Designing a nanobody against ribosomal protein uS4

A surface that mixes charged side chains with oily ones sets a binder an awkward chemical problem: it has to cover the nonpolar parts without stranding a charge away from water. The largely helical site considered here is such a surface. It lies on small ribosomal subunit protein uS4 from Methanocorpusculum labreanum, and the binder is a 124-residue nanobody (VHH).

Target sequence: MGYPGKNTKQYSSPKRRFEKSRIESERVLAITYGLRNKREIWRATEVLRKHRSGAREVLAMTSSIGEAPKTIARRDELVGTLQRYGLLGPDAAMDNILSLKVEDILERRLQTIVYRKGLARSPKQARQLITHGHIAINGQRVSVPSYMVSIAEEAGIMYYATSSLGDEANGERQRIMNQRA

Starting nanobody: QVQLVESGGGLVQPGGSLRLSCAASGFTLRQYNMNWVRQPPGKGLEWVSGIYTLILEETYADSVEGRFTIIRDNDKKMVYLQMTSLKTEDTAVYYCAREPFSYPGGTINGLAVEGQGTQVTVSS

Every structure and effect described here comes from computer prediction, not from measurement. Residues are numbered sequentially along each chain, not by an antibody scheme. Each step alters the current lead, meaning the best nanobody so far, and is judged against it.

Step 1 is R30A+T107Y. Binder R30 forms a salt bridge with target E77 but lies near the like charge of target R74, while the backbone of binder T107 hydrogen-bonds to target Q140. Is the pair beneficial, detrimental or neutral?

Result: Neutral in the prediction, so the starting design stays. In a shifted pose, A30 only grazes target E77 and T81, and Y107 rests on target M158. Losing an attraction and a repulsion together may roughly cancel out.

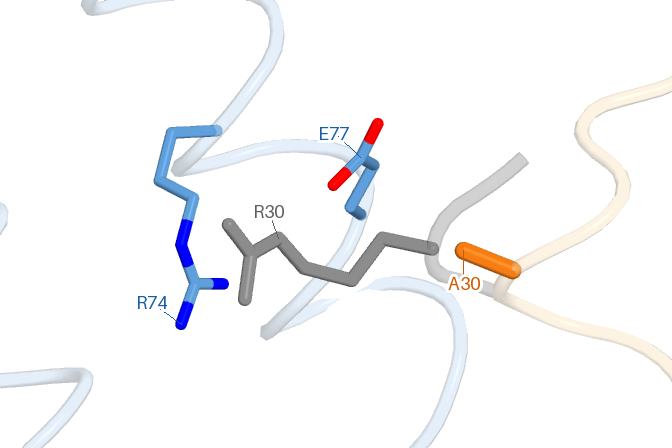
R30A beside target R74 and E77, with the old side chain in gray, the new one in orange and target residues in blue. The close-ups each come from a single predicted structure, whose polar contacts are dashed; the text counts only contacts that most of the models share.

Step 2, R30A+Y52H, removes the same arginine from beside target R74 and E77 and replaces binder Y52, which has no consistent contact. Does this favor binding or disfavor it?

Result: It strongly favors predicted binding, and becomes the current lead. The nanobody shifts, with A30 against target E77 and H52 against target Y85. The smaller histidine ring may fit where tyrosine cannot. Comparison with step 1 points toward Y52H, though neither change is tested alone.

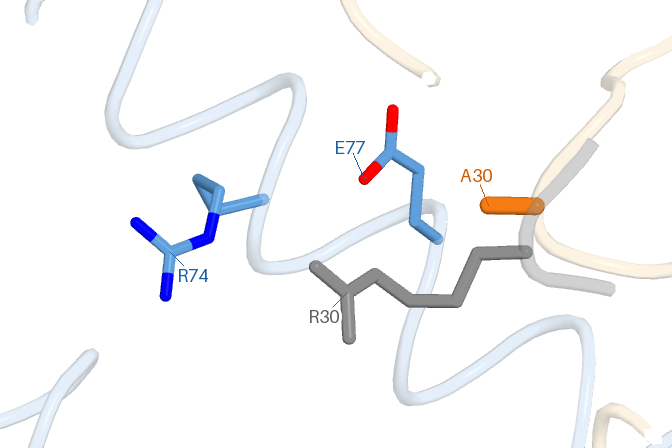
R30A in step 2, with target R74 and E77.

Step 3 is L54H. Binder L54 nestles among target H51, Y85, L87 and M148, and its backbone hydrogen-bonds to that histidine. True or false: this variant would outperform the current lead?

Result: False. It is predicted to do far worse, and is dropped. The nanobody can no longer be placed reliably, probably because a polar ring suits this mostly oily pocket poorly.

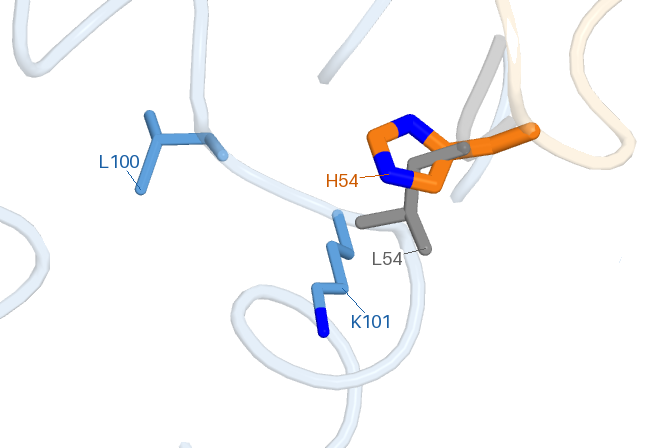
L54H, with the old binder laid onto the new pose and target L100 and K101 drawn.

Step 4 is Y103F+N109S, in the nanobody's long third binding loop. Y103 leans on target V144, and N109 brushes target Q140. Gain, loss or no change?

Result: No real change is predicted, and the lead stands. F103 touches target V144 and Y147, while S109 meets target Q140 and adds a backbone hydrogen bond to it. The hydroxyl of binder Y103 seems dispensable.

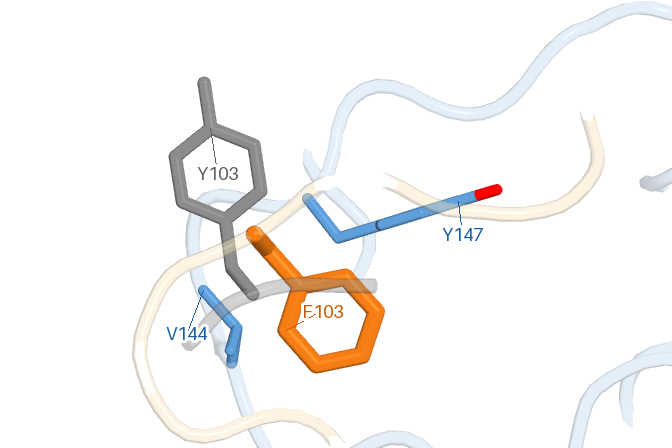
Y103F with target V144 and Y147.

Step 5 is Q31Y+L56N. Binder Q31 lies over target G80, hydrogen-bonds to the backbone of target D76, and bonds through its own backbone to target R84. Binder L56 rests against target K50 and H51. Is binding gained or reduced?

Result: Sharply reduced in the prediction, so neither change is kept. No dependable pose emerges. Asparagine may be too short and polar to replace leucine's packing, but this step cannot separate the two changes.

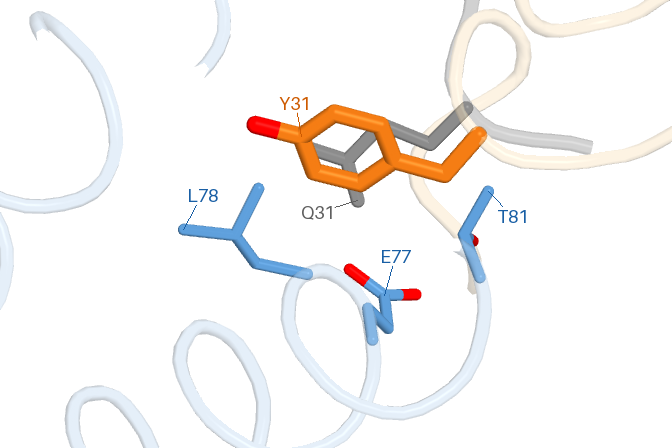
Q31Y, with the old binder laid onto the new pose and target E77, L78 and T81 drawn.

Step 6 is T53A+T107S. Binder T53 lightly touches target H51, T81 and Y85, and binder T107 now has no lasting partner. Which label fits: beneficial, detrimental or neutral?

Result: Neutral, as computed, and the lead is unchanged. The pose moves, A53 just reaches target T81, and S107 remains free. Neither threonine appears to contribute much.

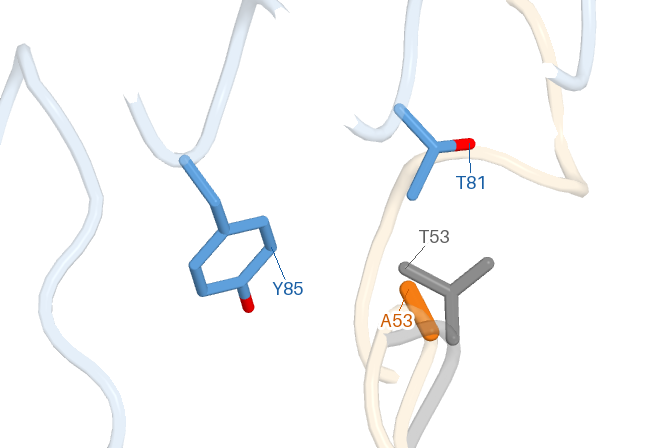
T53A with target T81 and Y85.

Step 7 is E99D+N109H. Binder E99 makes a salt bridge with target R84, and binder N109 skims target Q140. Is binding favored or disfavored?

Result: Neither, the prediction suggests, so the lead stays. D99 keeps the salt bridge and H109 settles against target Q140. The shorter acid apparently does the same job, and contacts gained and lost elsewhere bring no net advantage.

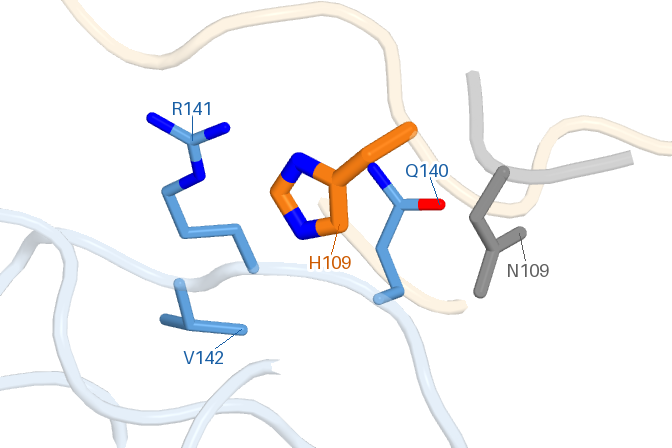
N109H with target Q140, R141 and V142.

Step 8, Q31R, replaces the glutamine that covers target G80 and bonds to target D76 and R84. True or false: the arginine variant would bind better than the current lead?

Result: False. Its predicted binding is worse, and it is set aside. R31 keeps only the backbone bond to target R84. Despite the acidic residues nearby, a long cation may fit badly so close to that target arginine.

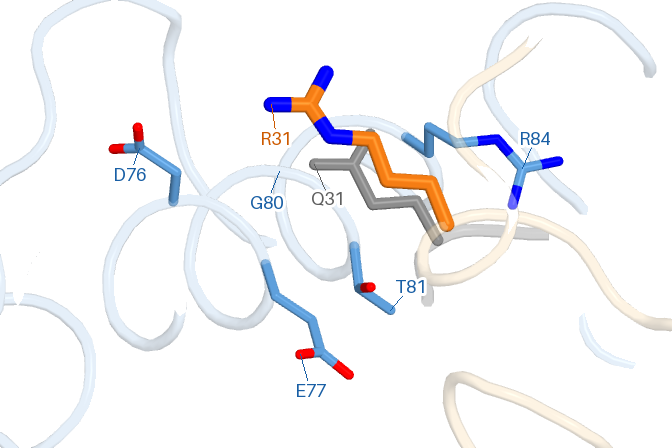
Q31R with target D76, E77, G80, T81 and R84.

Step 9, Q31D, puts an acid in place of that same glutamine, beside target D76, G80 and R84. Gain, loss or no change?

Result: A large predicted loss, with no trustworthy pose, and the lead holds. Aspartate cannot donate a side-chain hydrogen bond as glutamine does, and target D76 and E77 probably repel it.

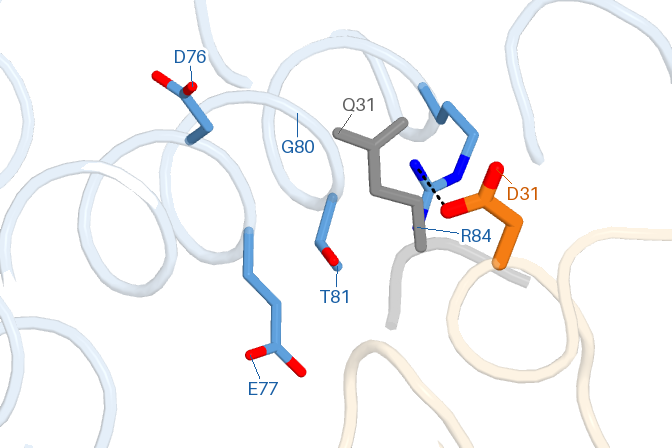
Q31D with target D76, E77, G80, T81 and R84.

Step 10 is Q31Y+I55Y. Binder Q31 again starts out touching target D76, G80 and R84, while binder I55 sits on target V47 and M148. Is binding gained or reduced?

Result: Neither. Modelled binding is about the same, and the pair is not adopted. Y31 preserves both hydrogen bonds and lies against target E77 and G80. Y55 keeps isoleucine's partners and adds target R43, K50 and S146. Since tyrosine can be accommodated at binder position 31, L56N becomes the likelier cause of the loss in step 5, although I55Y could be compensating here.

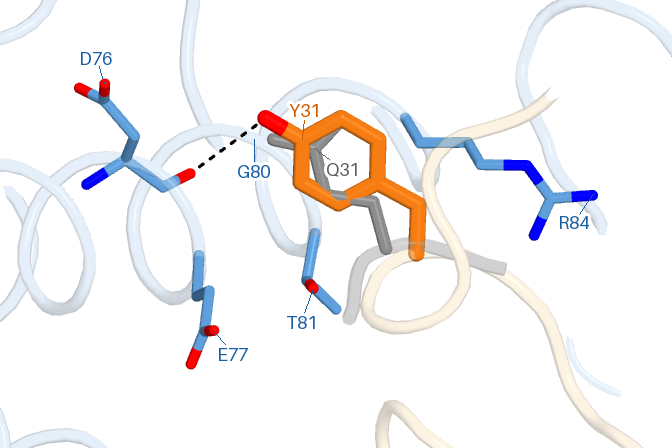
Q31Y with target D76, E77, G80, T81 and R84.

Step 11, L54I, swaps the leucine among target H51, Y85, L87 and M148 for its isomer. Is that beneficial, detrimental or neutral?

Result: Strongly detrimental in the prediction, so leucine stays. In a shifted pose, I54 keeps the backbone bond to target H51 and meets target T81, L82, Y85 and L87, but no longer packs against target H51 or M148. Isoleucine is similarly oily but branches nearer the backbone, which suggests that the pocket selects for shape.

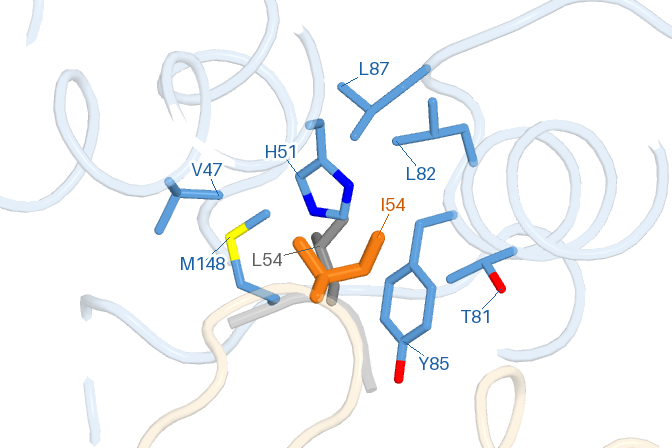
L54I with target V47, H51, T81, L82, Y85, L87 and M148.

Step 12, T53S, removes a methyl group from a threonine in faint contact with target H51, T81 and Y85. Does it favor binding or disfavor it?

Result: It favors predicted binding, and T53S joins the current lead. S53 only brushes target T81, R84 and Y85, so the contacts do not explain the gain. An unbranched residue may let the loop seat binder L54 more comfortably.

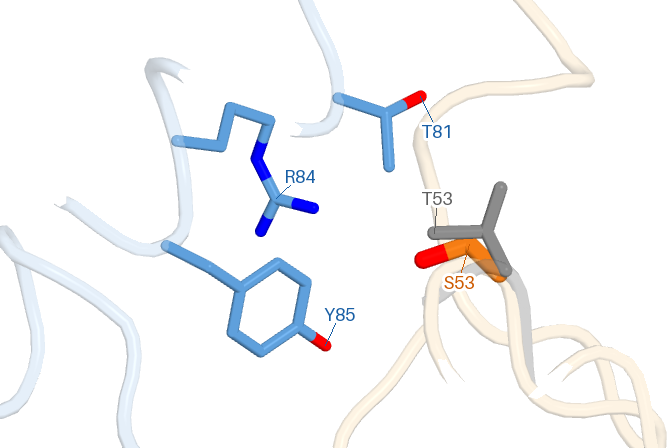
T53S with target T81, R84 and Y85.

Step 13, S53A, takes the hydroxyl off that serine, at the edge of target T81, R84 and Y85. True or false: alanine would outperform the current lead?

Result: False. It is expected to underperform, and serine remains. A53 grazes only target T81, and as the pose shifts, binder L54 and I55 lose target M148 and binder L56 loses target K50. The hydroxyl may help shape the loop, a benefit that threonine's extra methyl could offset.

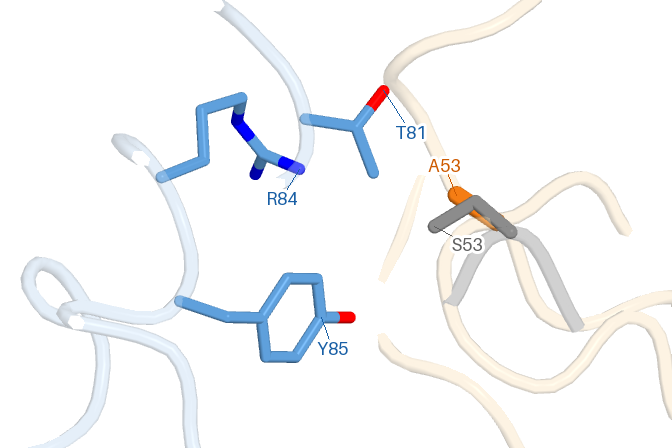
S53A with target T81, R84 and Y85.

Step 14 is S53Q+L54V. Binder S53 skims target T81, R84 and Y85, while binder L54 fits among target H51, T81, Y85, L87 and M148. Gain, loss or no change?

Result: A large computed loss, leaving the lead in place. The variant finds no convincing pose. Valine branches early like isoleucine, and glutamine may crowd the loop, so either could be responsible.

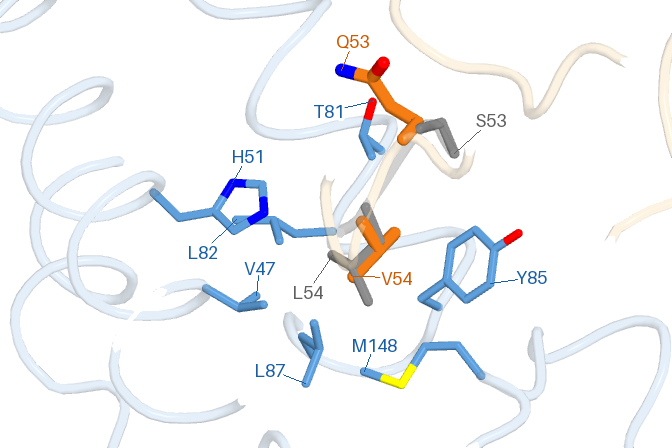
S53Q+L54V with target V47, H51, T81, L82, Y85, L87 and M148.

Step 15, P104G, exchanges a rigid proline that just reaches target V144 for flexible glycine. Is binding gained or reduced?

Result: Neither. Predicted binding is about level, and proline is retained. The pose shifts and G104 has no stable contact, suggesting that little depends on this side chain.

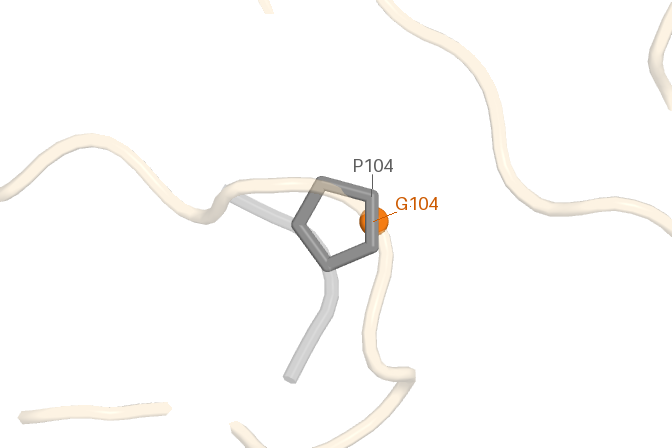
P104G, with no target residue close enough to be drawn.

Step 16 is I55L+F101G. Binder I55 rests on target V47 and M148, and binder F101 has no regular partner on the target. Choose a label: beneficial, detrimental or neutral?

Result: Beneficial in the prediction, and both changes enter the current lead. In an adjusted pose, L55 keeps the same partners, G101 grazes target Y147, and binder N109 settles on target Q140. Leucine may fit the oily patch better, or removing a bulky ring may free the long loop. The credit cannot be divided.

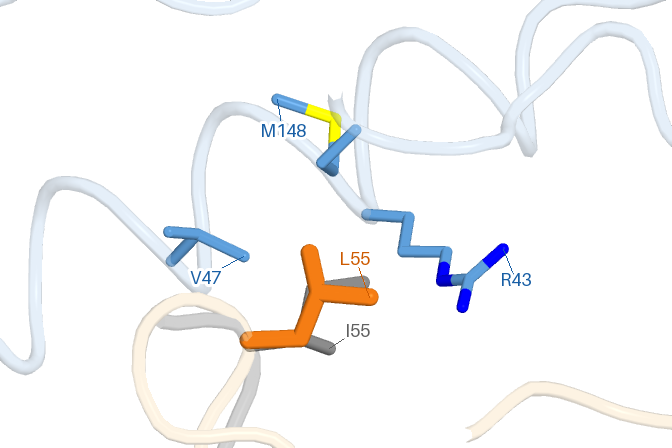
I55L with target R43, V47 and M148.

Step 17 is A30S+S53A. Binder A30 lies against target E77, and binder S53 lightly touches target H51, T81, R84 and Y85. Does the pair favor binding or disfavor it?

Result: It disfavors modelled binding and is dropped. S30 makes only glancing contact with target E77 and T81, as A53 does with target H51 and T81, and binder H52 comes off target Y85. Given step 13, losing the hydroxyl at binder position 53 may be explanation enough.

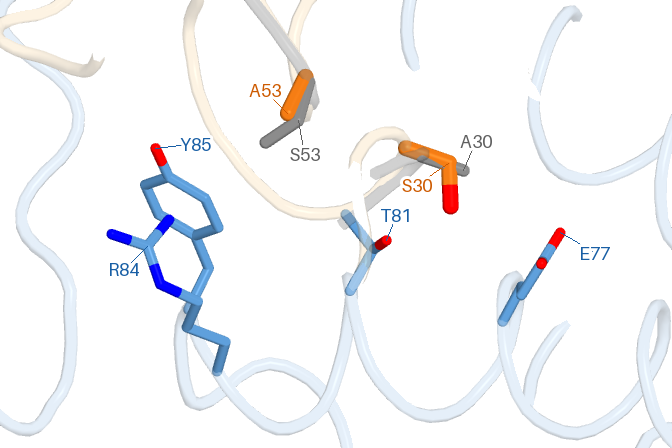
A30S+S53A with target E77, T81, R84 and Y85.

Step 18 is Q31H. Binder Q31 now lies across target E77, G80 and T81, still hydrogen-bonded to target D76 and R84. True or false: histidine would outperform the current lead?

Result: False. The two roughly tie in the prediction, so glutamine stays. H31 preserves those contacts and adds a hydrogen bond to the backbone of target E77. Another largely neutral hydrogen-bond donor seems to serve equally well.

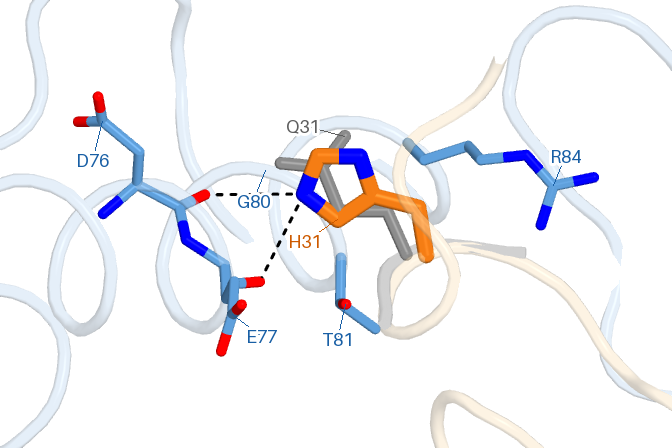
Q31H with target D76, E77, G80, T81 and R84.

The best design overall comes from step 16 and carries R30A+Y52H+T53S+I55L+F101G. Its interface is modelled with confidence, and it is predicted to bind far better than the start.

Final nanobody: QVQLVESGGGLVQPGGSLRLSCAASGFTLAQYNMNWVRQPPGKGLEWVSGIHSLLLEETYADSVEGRFTIIRDNDKKMVYLQMTSLKTEDTAVYYCAREPGSYPGGTINGLAVEGQGTQVTVSS

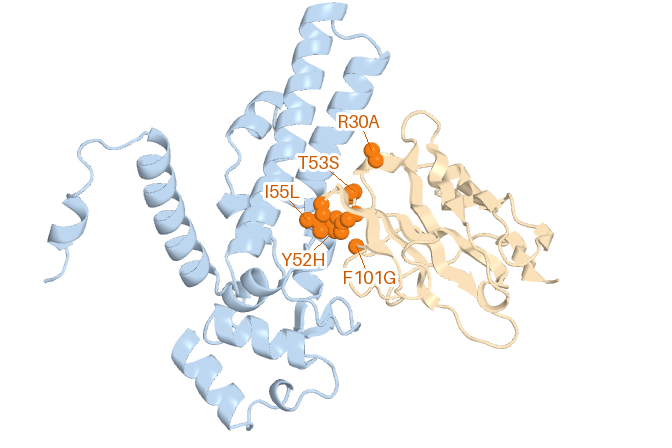
The whole final complex, with the target in pale blue, the binder in pale orange and side chains that differ from the start as orange spheres.

Above all, the predictions favor a well-fitted loop at binder positions 52 to 56. Leucine at 54 fills the pocket formed by target H51, T81, Y85, L87 and M148. Around it, the preferred binder has a small, unbranched serine at 53 and leucine at 56 against target K50. It also has histidine at 52 on target Y85 and M148 and leucine at 55 on target V47 and M148, though these two arrive alongside R30A and F101G respectively and are never tested alone.

At binder position 31, the predictions favor a neutral hydrogen-bond donor, such as glutamine or histidine, that reaches the backbone of target D76. Nearby, binder A30, Y32 and N33 meet target E77, R84 and Y85 respectively, and salt bridges join binder E57 to target R43 and binder D75 to target R74. The long third loop tolerates a range of changes.

What the predictions disfavor in the binder is a polar or early-branching side chain at 54, a charge of either sign at 31, giving up the serine at 53 and, less certainly, a short polar residue at 56. Several variants add contacts without improving predicted binding, so fit at these few positions appears to matter more than touching more of the target.